# Antibody Fv substitutions against Paenibacillus Mini-ribonuclease 3

Target, Mini-ribonuclease 3 (unprefixed residues): MTSSDQEQPFMWFPFELSRPLDQMPPLALAYIGDAIHEVAVRQYLLSGKNLRPNHLHRLSTSFVSAGAQAKMLQHLEPQLTEEEASVVRQGRNAKSGTVPKNASVLDYRYATAWECLLGYLYYKGNQPRILELITTGIQHLEQPSKP

Starting Fv (heavy chain H: and light chain L:, each numbered sequentially): VH: QVQLQQSDAELVKPGASVKISCKASGYDFTMGTIHWVKQKPEQGLEWIGYIDPFDGDTKYNEKFKGKATLTADKSSSTAYMQLNSLTSEDSAVYFCKMFYPSYWGQGTTLTVSS VL: DIVMTQSQKFMSTSLGNRVSVTCKASQNIESVLAWFQQKPGQSPKTLIYSASTRHSGVPDRFTGSGSGTDFTLTINNVQSEDLAEYFCQQYKSAPFTFGGGTKLEIK

A model of the two together, with the target as the first chain:
Amino acid sequence: MTSSDQEQPFMWFPFELSRPLDQMPPLALAYIGDAIHEVAVRQYLLSGKNLRPNHLHRLSTSFVSAGAQAKMLQHLEPQLTEEEASVVRQGRNAKSGTVPKNASVLDYRYATAWECLLGYLYYKGNQPRILELITTGIQHLEQPSKP
Amino acid sequence: QVQLQQSDAELVKPGASVKISCKASGYDFTMGTIHWVKQKPEQGLEWIGYIDPFDGDTKYNEKFKGKATLTADKSSSTAYMQLNSLTSEDSAVYFCKMFYPSYWGQGTTLTVSS
Amino acid sequence: DIVMTQSQKFMSTSLGNRVSVTCKASQNIESVLAWFQQKPGQSPKTLIYSASTRHSGVPDRFTGSGSGTDFTLTINNVQSEDLAEYFCQQYKSAPFTFGGGTKLEIK
């Protein structure tokens, strides 16, 4: 009884993880989280008024950059459960082979943490939480910063 | 394999202080918070607080502010909980745990006796 | 503080049966709840997080359900090693409070 009429809506495709979720490497979760963030941003931009391809491309870049993702995560951190915060820390602290030398290093680590959280929530099937965090994060990016 | 090894049982006098250790191995100590939990046989489990070994950030149950102080030493991969001004109400088993993924220390029995 | 209530302090059952341990939160905690098992003389072991997600290594006869304020840990096909005390914990809002526990006895 796992036919399409009993399929859970939390996953887009029926490809299961090769390991238990709590044993997945943080960078592997970030790998899928990068795509999830991209889809979310593109869907958001398509809800806007200017649908010219050049405009969508330019605007998308400002929402998918490491800096943008870092700002989203920093704003959202107080709202995270301890479970989610644990996943964020794992993604932030994961060691990668190549790391830029300056403030952009911090942005890349925070962006990886954000993507790791999205990948985690996706495989948990918590789509409502993904929507809540992404919506809040995008709204934050569109507001003038308070100094 | 992830392991949290706690210090041995303590027998102390009222008014003293004690420092319980929790040594982590098998993972990067800075990747998760260390939580502390108190258990008395008849009173169940109480959350004391946590420390983030990455930056030293702490959060305490208000009930334990002033009673417990949480610290961490990255170089030895060890978290500590200091309990001050001990009374018989502090006699309990104390656990450290990594919150997620979840791993528990073996517990440290504290006996406060005159 | 969010109060977690486990109304049944003791439960008794036979091998192979199904039992349900309940936990009620004093306010909406969504699904931000964990279940723990503690055998006599041992430290707790995490069974379930996020109300229904099994921790790795936990047998699938343990299932968690519920959201909001009412939560259930169900143990199917009870085994002798399931003799333990079971606790819930909310982690929606600090302090992360525990239920009072439910001791499962096997006849």

Every structure and outcome here is a computed prediction, not a measurement.

## H:H35Y/H:F99I

H:H35 hydrogen-bonds to E82, and H:F99 packs against E82 and E83. With both replaced, predicted binding falls sharply from the starting parent. No reliable pose emerges. Tyrosine may crowd E82, or isoleucine may cover the glutamates less well than a flat ring.

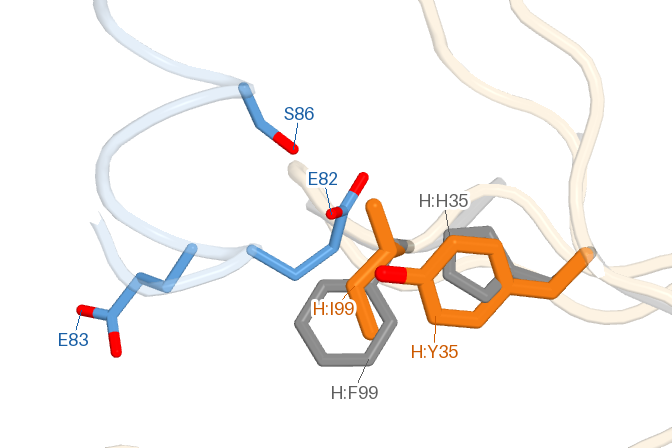
H:H35Y/H:F99I overlaid on the parent's pose near E82, E83 and S86, with old side chains gray, new ones orange and target residues blue. Only one of the repeated predictions is pictured each time, with dashes for its possible hydrogen bonds; the text goes by what most predictions agree on, which may be fewer bonds.

## H:M31S/H:F54V

H:M31 rests against Q90, and H:F54 against R92 and N93. Computed affinity following these substitutions turns out much lower. The complex is too uncertain to interpret, but both side chains shrink, so lost packing is plausible.

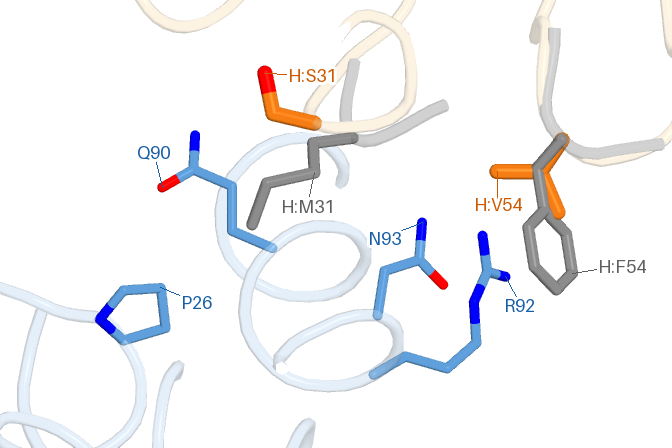
H:M31S/H:F54V overlaid on the parent's pose near Q90, R92 and N93.

## H:F54Y/L:S56W

H:F54 covers R92 and N93, while L:S56 touches P20 and hydrogen-bonds to D22 and Q23. Once tyrosine and tryptophan are introduced, the modelled interaction weakens greatly, leaving no dependable pose. Tryptophan probably fits serine's polar niche poorly, though the tyrosine could also contribute.

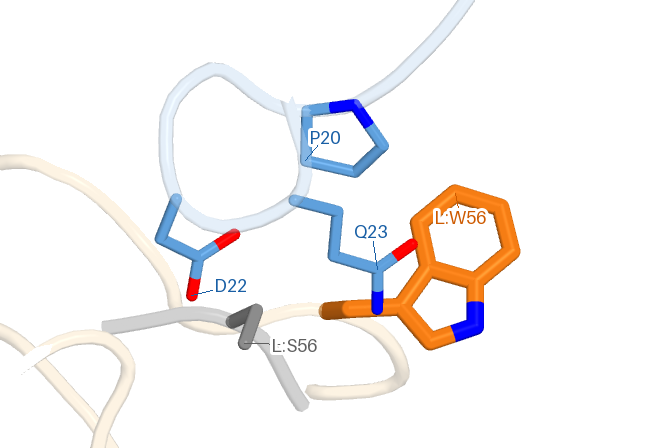
L:S56W beside P20, D22 and Q23.

## H:Y100F/L:I29V

H:Y100, in CDR-H3, packs against D22, E83, S86, V87 and Y120, and its backbone hydrogen-bonds to Q90. L:I29 has no steady target contact. With this pair in place, expected binding drops steeply, and the placement is uncertain. The tyrosine hydroxyl may matter, or L:I29 may support its own loop.

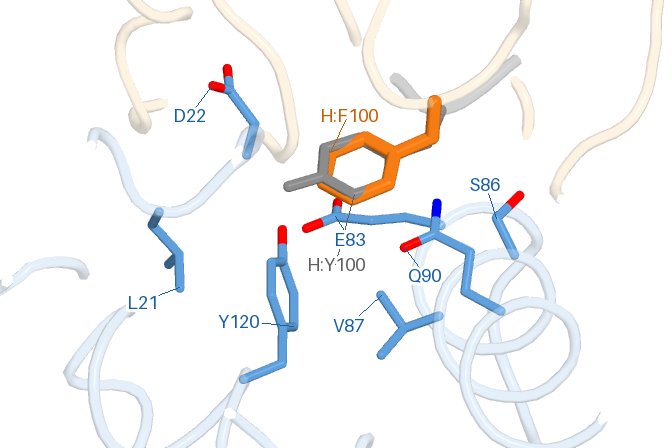
H:Y100F among D22, E83, V87 and Y120.

## H:Y100N/L:Y49N

H:Y100 and the framework residue L:Y49 both lean on E83. Predicted affinity with asparagine at each turns out far lower. No trustworthy pose remains, perhaps because small amides cannot replace the rings' broad surfaces.

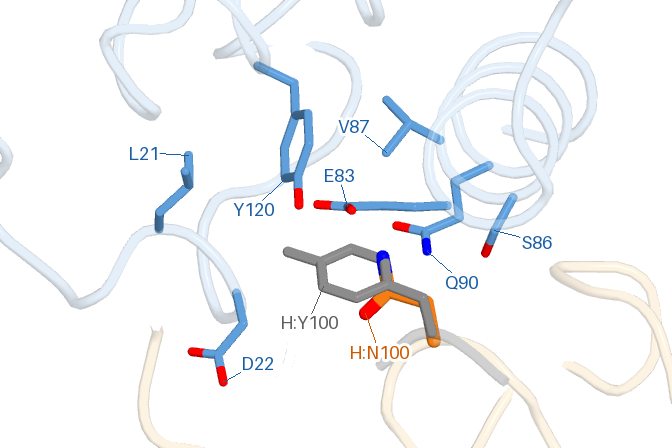
H:Y100N among D22, E83, V87 and Y120.

## H:F54Y/H:Y100E

These positions supply the rings against R92/N93 and around V87, respectively. Once both change, the computed interaction weakens severely, with no settled pose. Glutamate would bring negative charge near D22 and E83, a likely but unisolated cause.

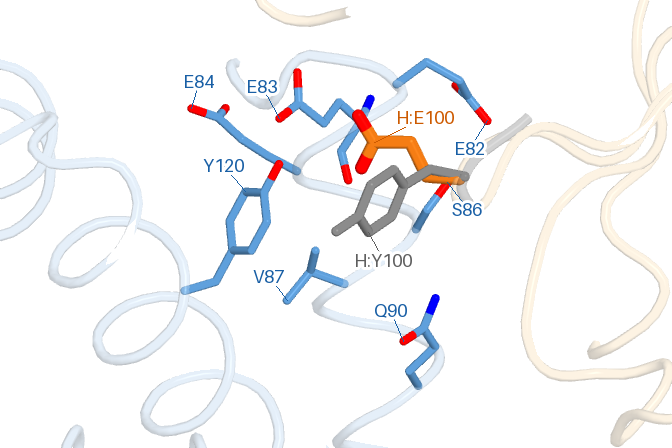
H:Y100E overlaid on the parent's pose near E83, V87 and Y120.

## H:T30D/H:T33A

In CDR-H1, the H:T30 backbone hydrogen-bonds to N93, while H:T33 hydrogen-bonds to E82 and packs against R89. With these substitutions in place, predicted binding rises, and this candidate becomes the parent.

H:D30 keeps the backbone bond. H:A33 still touches R89 but gives up the E82 bond, and H:Y100 loses its E83 contact. The contacts do not explain the gain, although aspartate may suit the nearby basic residues.

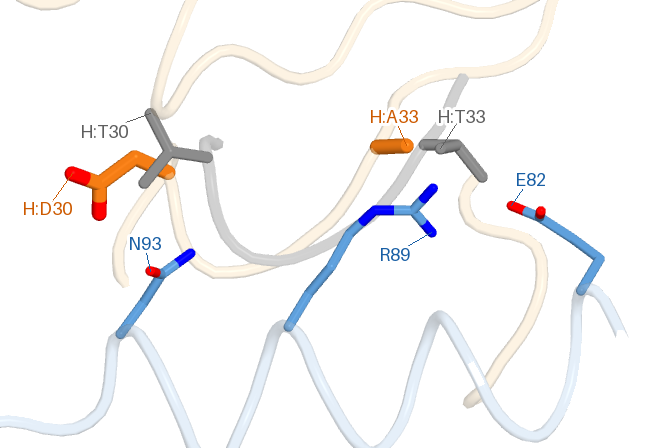
H:T30D/H:T33A with E82, R89 and N93.

## H:D57S/L:T53D

H:D57 makes no steady target contact, and L:T53 only grazes K124. Modelled affinity following this pair turns out higher, so both carry forward.

L:D53 forms a salt bridge with K124, H:Y100 regains E83, and H:S57 stays out of contact. The new charge pair plausibly outweighs repulsion between L:D53 and nearby E83, though H:D57S may help too.

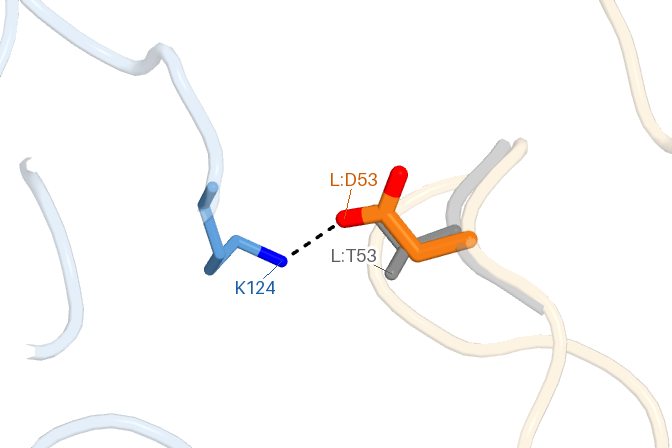
L:T53D beside K124.

## H:Y100F/L:Y49G

Both tyrosines pack against E83 in this parent, with H:Y100 also reaching D22, V87 and Y120. Once the substitutions are introduced, the predicted interaction weakens drastically, and no convincing pose is found. Phenylalanine again lacks the hydroxyl, but glycine removes an entire ring, so either could be responsible.

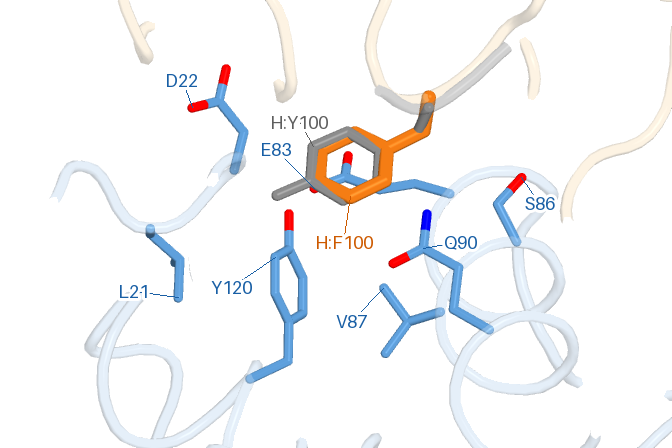
H:Y100F among D22, E83, V87 and Y120.

## H:M31I/L:V32I

H:M31 now packs against Q90 and N93, and L:V32 against T81. With isoleucine at both, computed binding falls a long way.

Those contacts survive, but the H:D28 salt bridge to K95 and the L:Y49 contact with E83 disappear. Altered side-chain shapes may be nudging neighboring residues out of position.

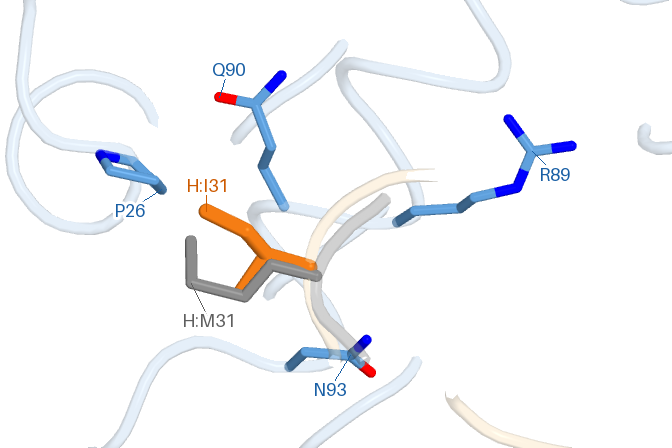
H:M31I near Q90 and N93.

## H:D28N/H:G32A

H:D28 pairs with K95, and H:G32 just brushes R89. Expected affinity following these substitutions turns out higher, making this the new parent.

H:N28 trades the salt bridge for hydrogen bonds to S96 and the N93 backbone, while H:A32 still only brushes R89. H:M31 gains a backbone-to-backbone bond with Q90. The H:D30 bond to N93 is lost, as is packing of H:Y100 on S86 and L:Y49 on E83. CDR-H1 seems to seat better, perhaps because asparagine can donate hydrogen bonds or because alanine stiffens the loop.

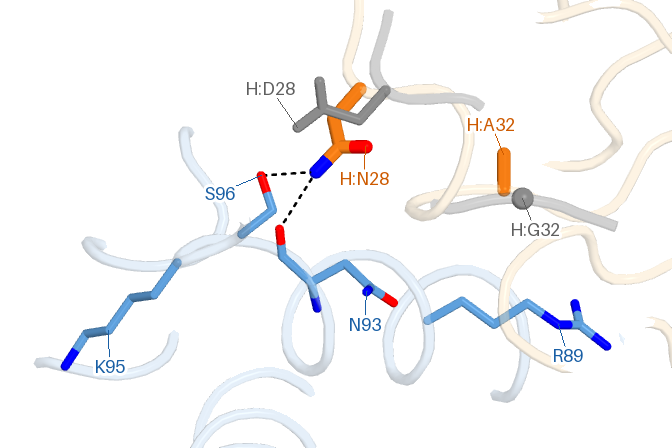
H:D28N/H:G32A with R89, N93, K95 and S96.

## H:A33R/L:R54A

H:A33 sits against R89, while L:R54 has no steady target contact. Once both are replaced, the modelled interaction weakens, and the parent stays.

H:R33 forms a salt bridge with E82 but also presses its positive charge against R89; L:A54 remains out of contact. H:N28 loses its N93 bond, H:D30 shifts its backbone bond from R92 to N93 and stops packing on N93, and H:Y100 regains S86. Repulsion and loop displacement may outweigh the salt bridge.

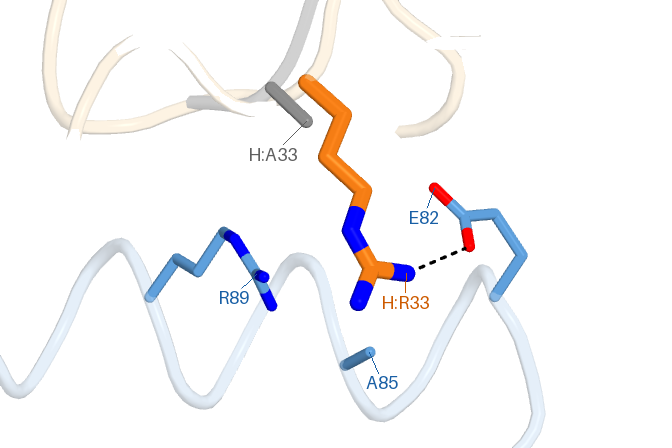
H:A33R with E82, A85 and R89.

## H:N28T/H:M31I

H:N28 hydrogen-bonds to N93 and S96, while H:M31 packs against Q90 and N93 and bonds to the Q90 backbone. With this pair in place, predicted binding falls heavily.

H:T28 makes no steady contact, H:I31 keeps only N93, and H:D30 loses its hold on R92 and N93. Threonine may be too short, and isoleucine's branching may again disturb the loop.

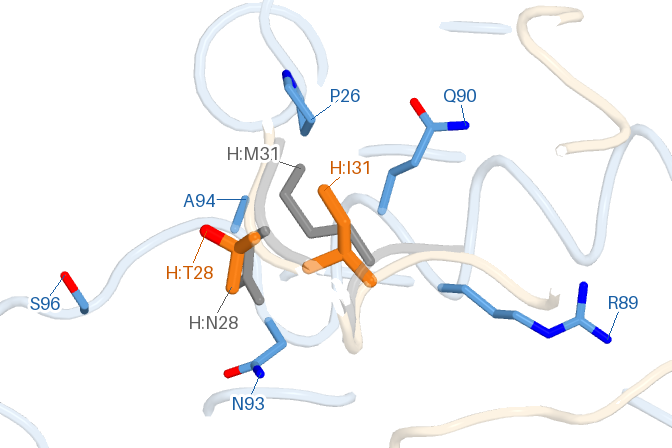
H:N28T/H:M31I near Q90, N93 and S96.

## H:F54Q/H:Y100N

H:F54 lies against R92 and N93, and H:Y100 against D22, E83, V87 and Y120. Computed affinity following these substitutions turns out much lower, without a credible pose. Removing both aromatic rings probably sacrifices too much packing.

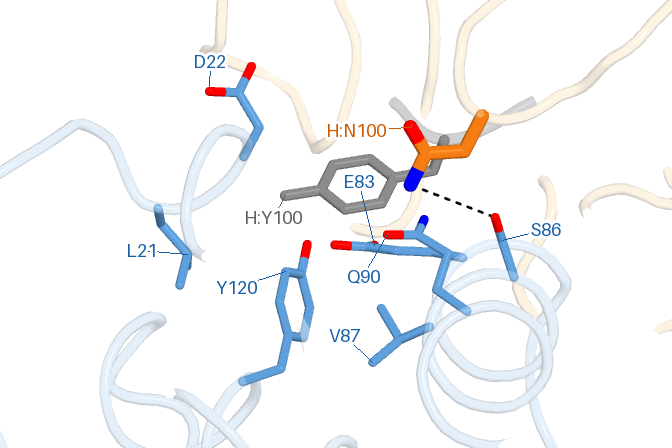
H:Y100N among D22, E83, V87 and Y120.

## The best design and what the target wants

The best design carries H:D28N/H:T30D/H:G32A/H:T33A/H:D57S/L:T53D. It has a confidently modelled interface and far better predicted binding than the starting Fv.

Final sequence: VH: QVQLQQSDAELVKPGASVKISCKASGYNFDMAAIHWVKQKPEQGLEWIGYIDPFDGSTKYNEKFKGKATLTADKSSSTAYMQLNSLTSEDSAVYFCKMFYPSYWGQGTTLTVSS VL: DIVMTQSQKFMSTSLGNRVSVTCKASQNIESVLAWFQQKPGQSPKTLIYSASDRHSGVPDRFTGSGSGTDFTLTINNVQSEDLAEYFCQQYKSAPFTFGGGTKLEIK

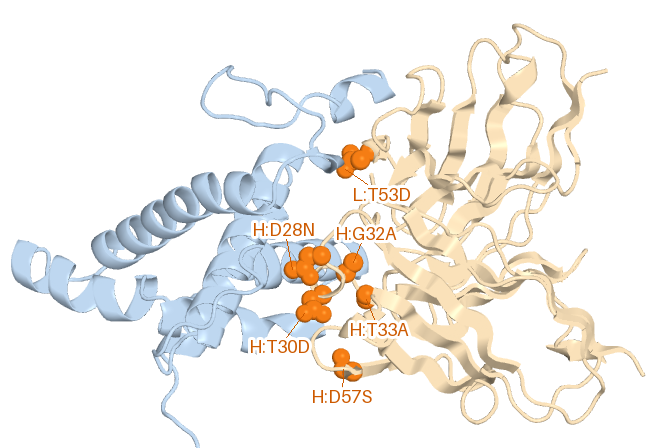
The final complex, with the target pale blue, the binder pale orange and substituted side chains as orange spheres.

Since every candidate changes a pair of residues, individual preferences remain inferences. The predictions favor keeping the aromatic contacts: H:Y100 against D22, V87 and Y120, H:F54 against R92 and N93, and H:H35 and H:F99 around E82. Every candidate altering one of these loses its reliable pose, even with tyrosine–phenylalanine swaps.

Along the target's Q90–S96 stretch, they favor a hydrogen-bonding amide at H:28, aspartate at H:30 and unbranched methionine at H:31, with small alanines at H:32 and H:33. Acidic side chains meet the basic residues, H:D52 pairing with R89 and R92, and L:D53 with K124. Small, polar L:S56 suits D22 and Q23.

The predictions argue against branching at H:31, bulk at L:56, stripping the ring from L:49, negative charge at H:100, and reaching for E82 with an arginine that must also sit beside R89.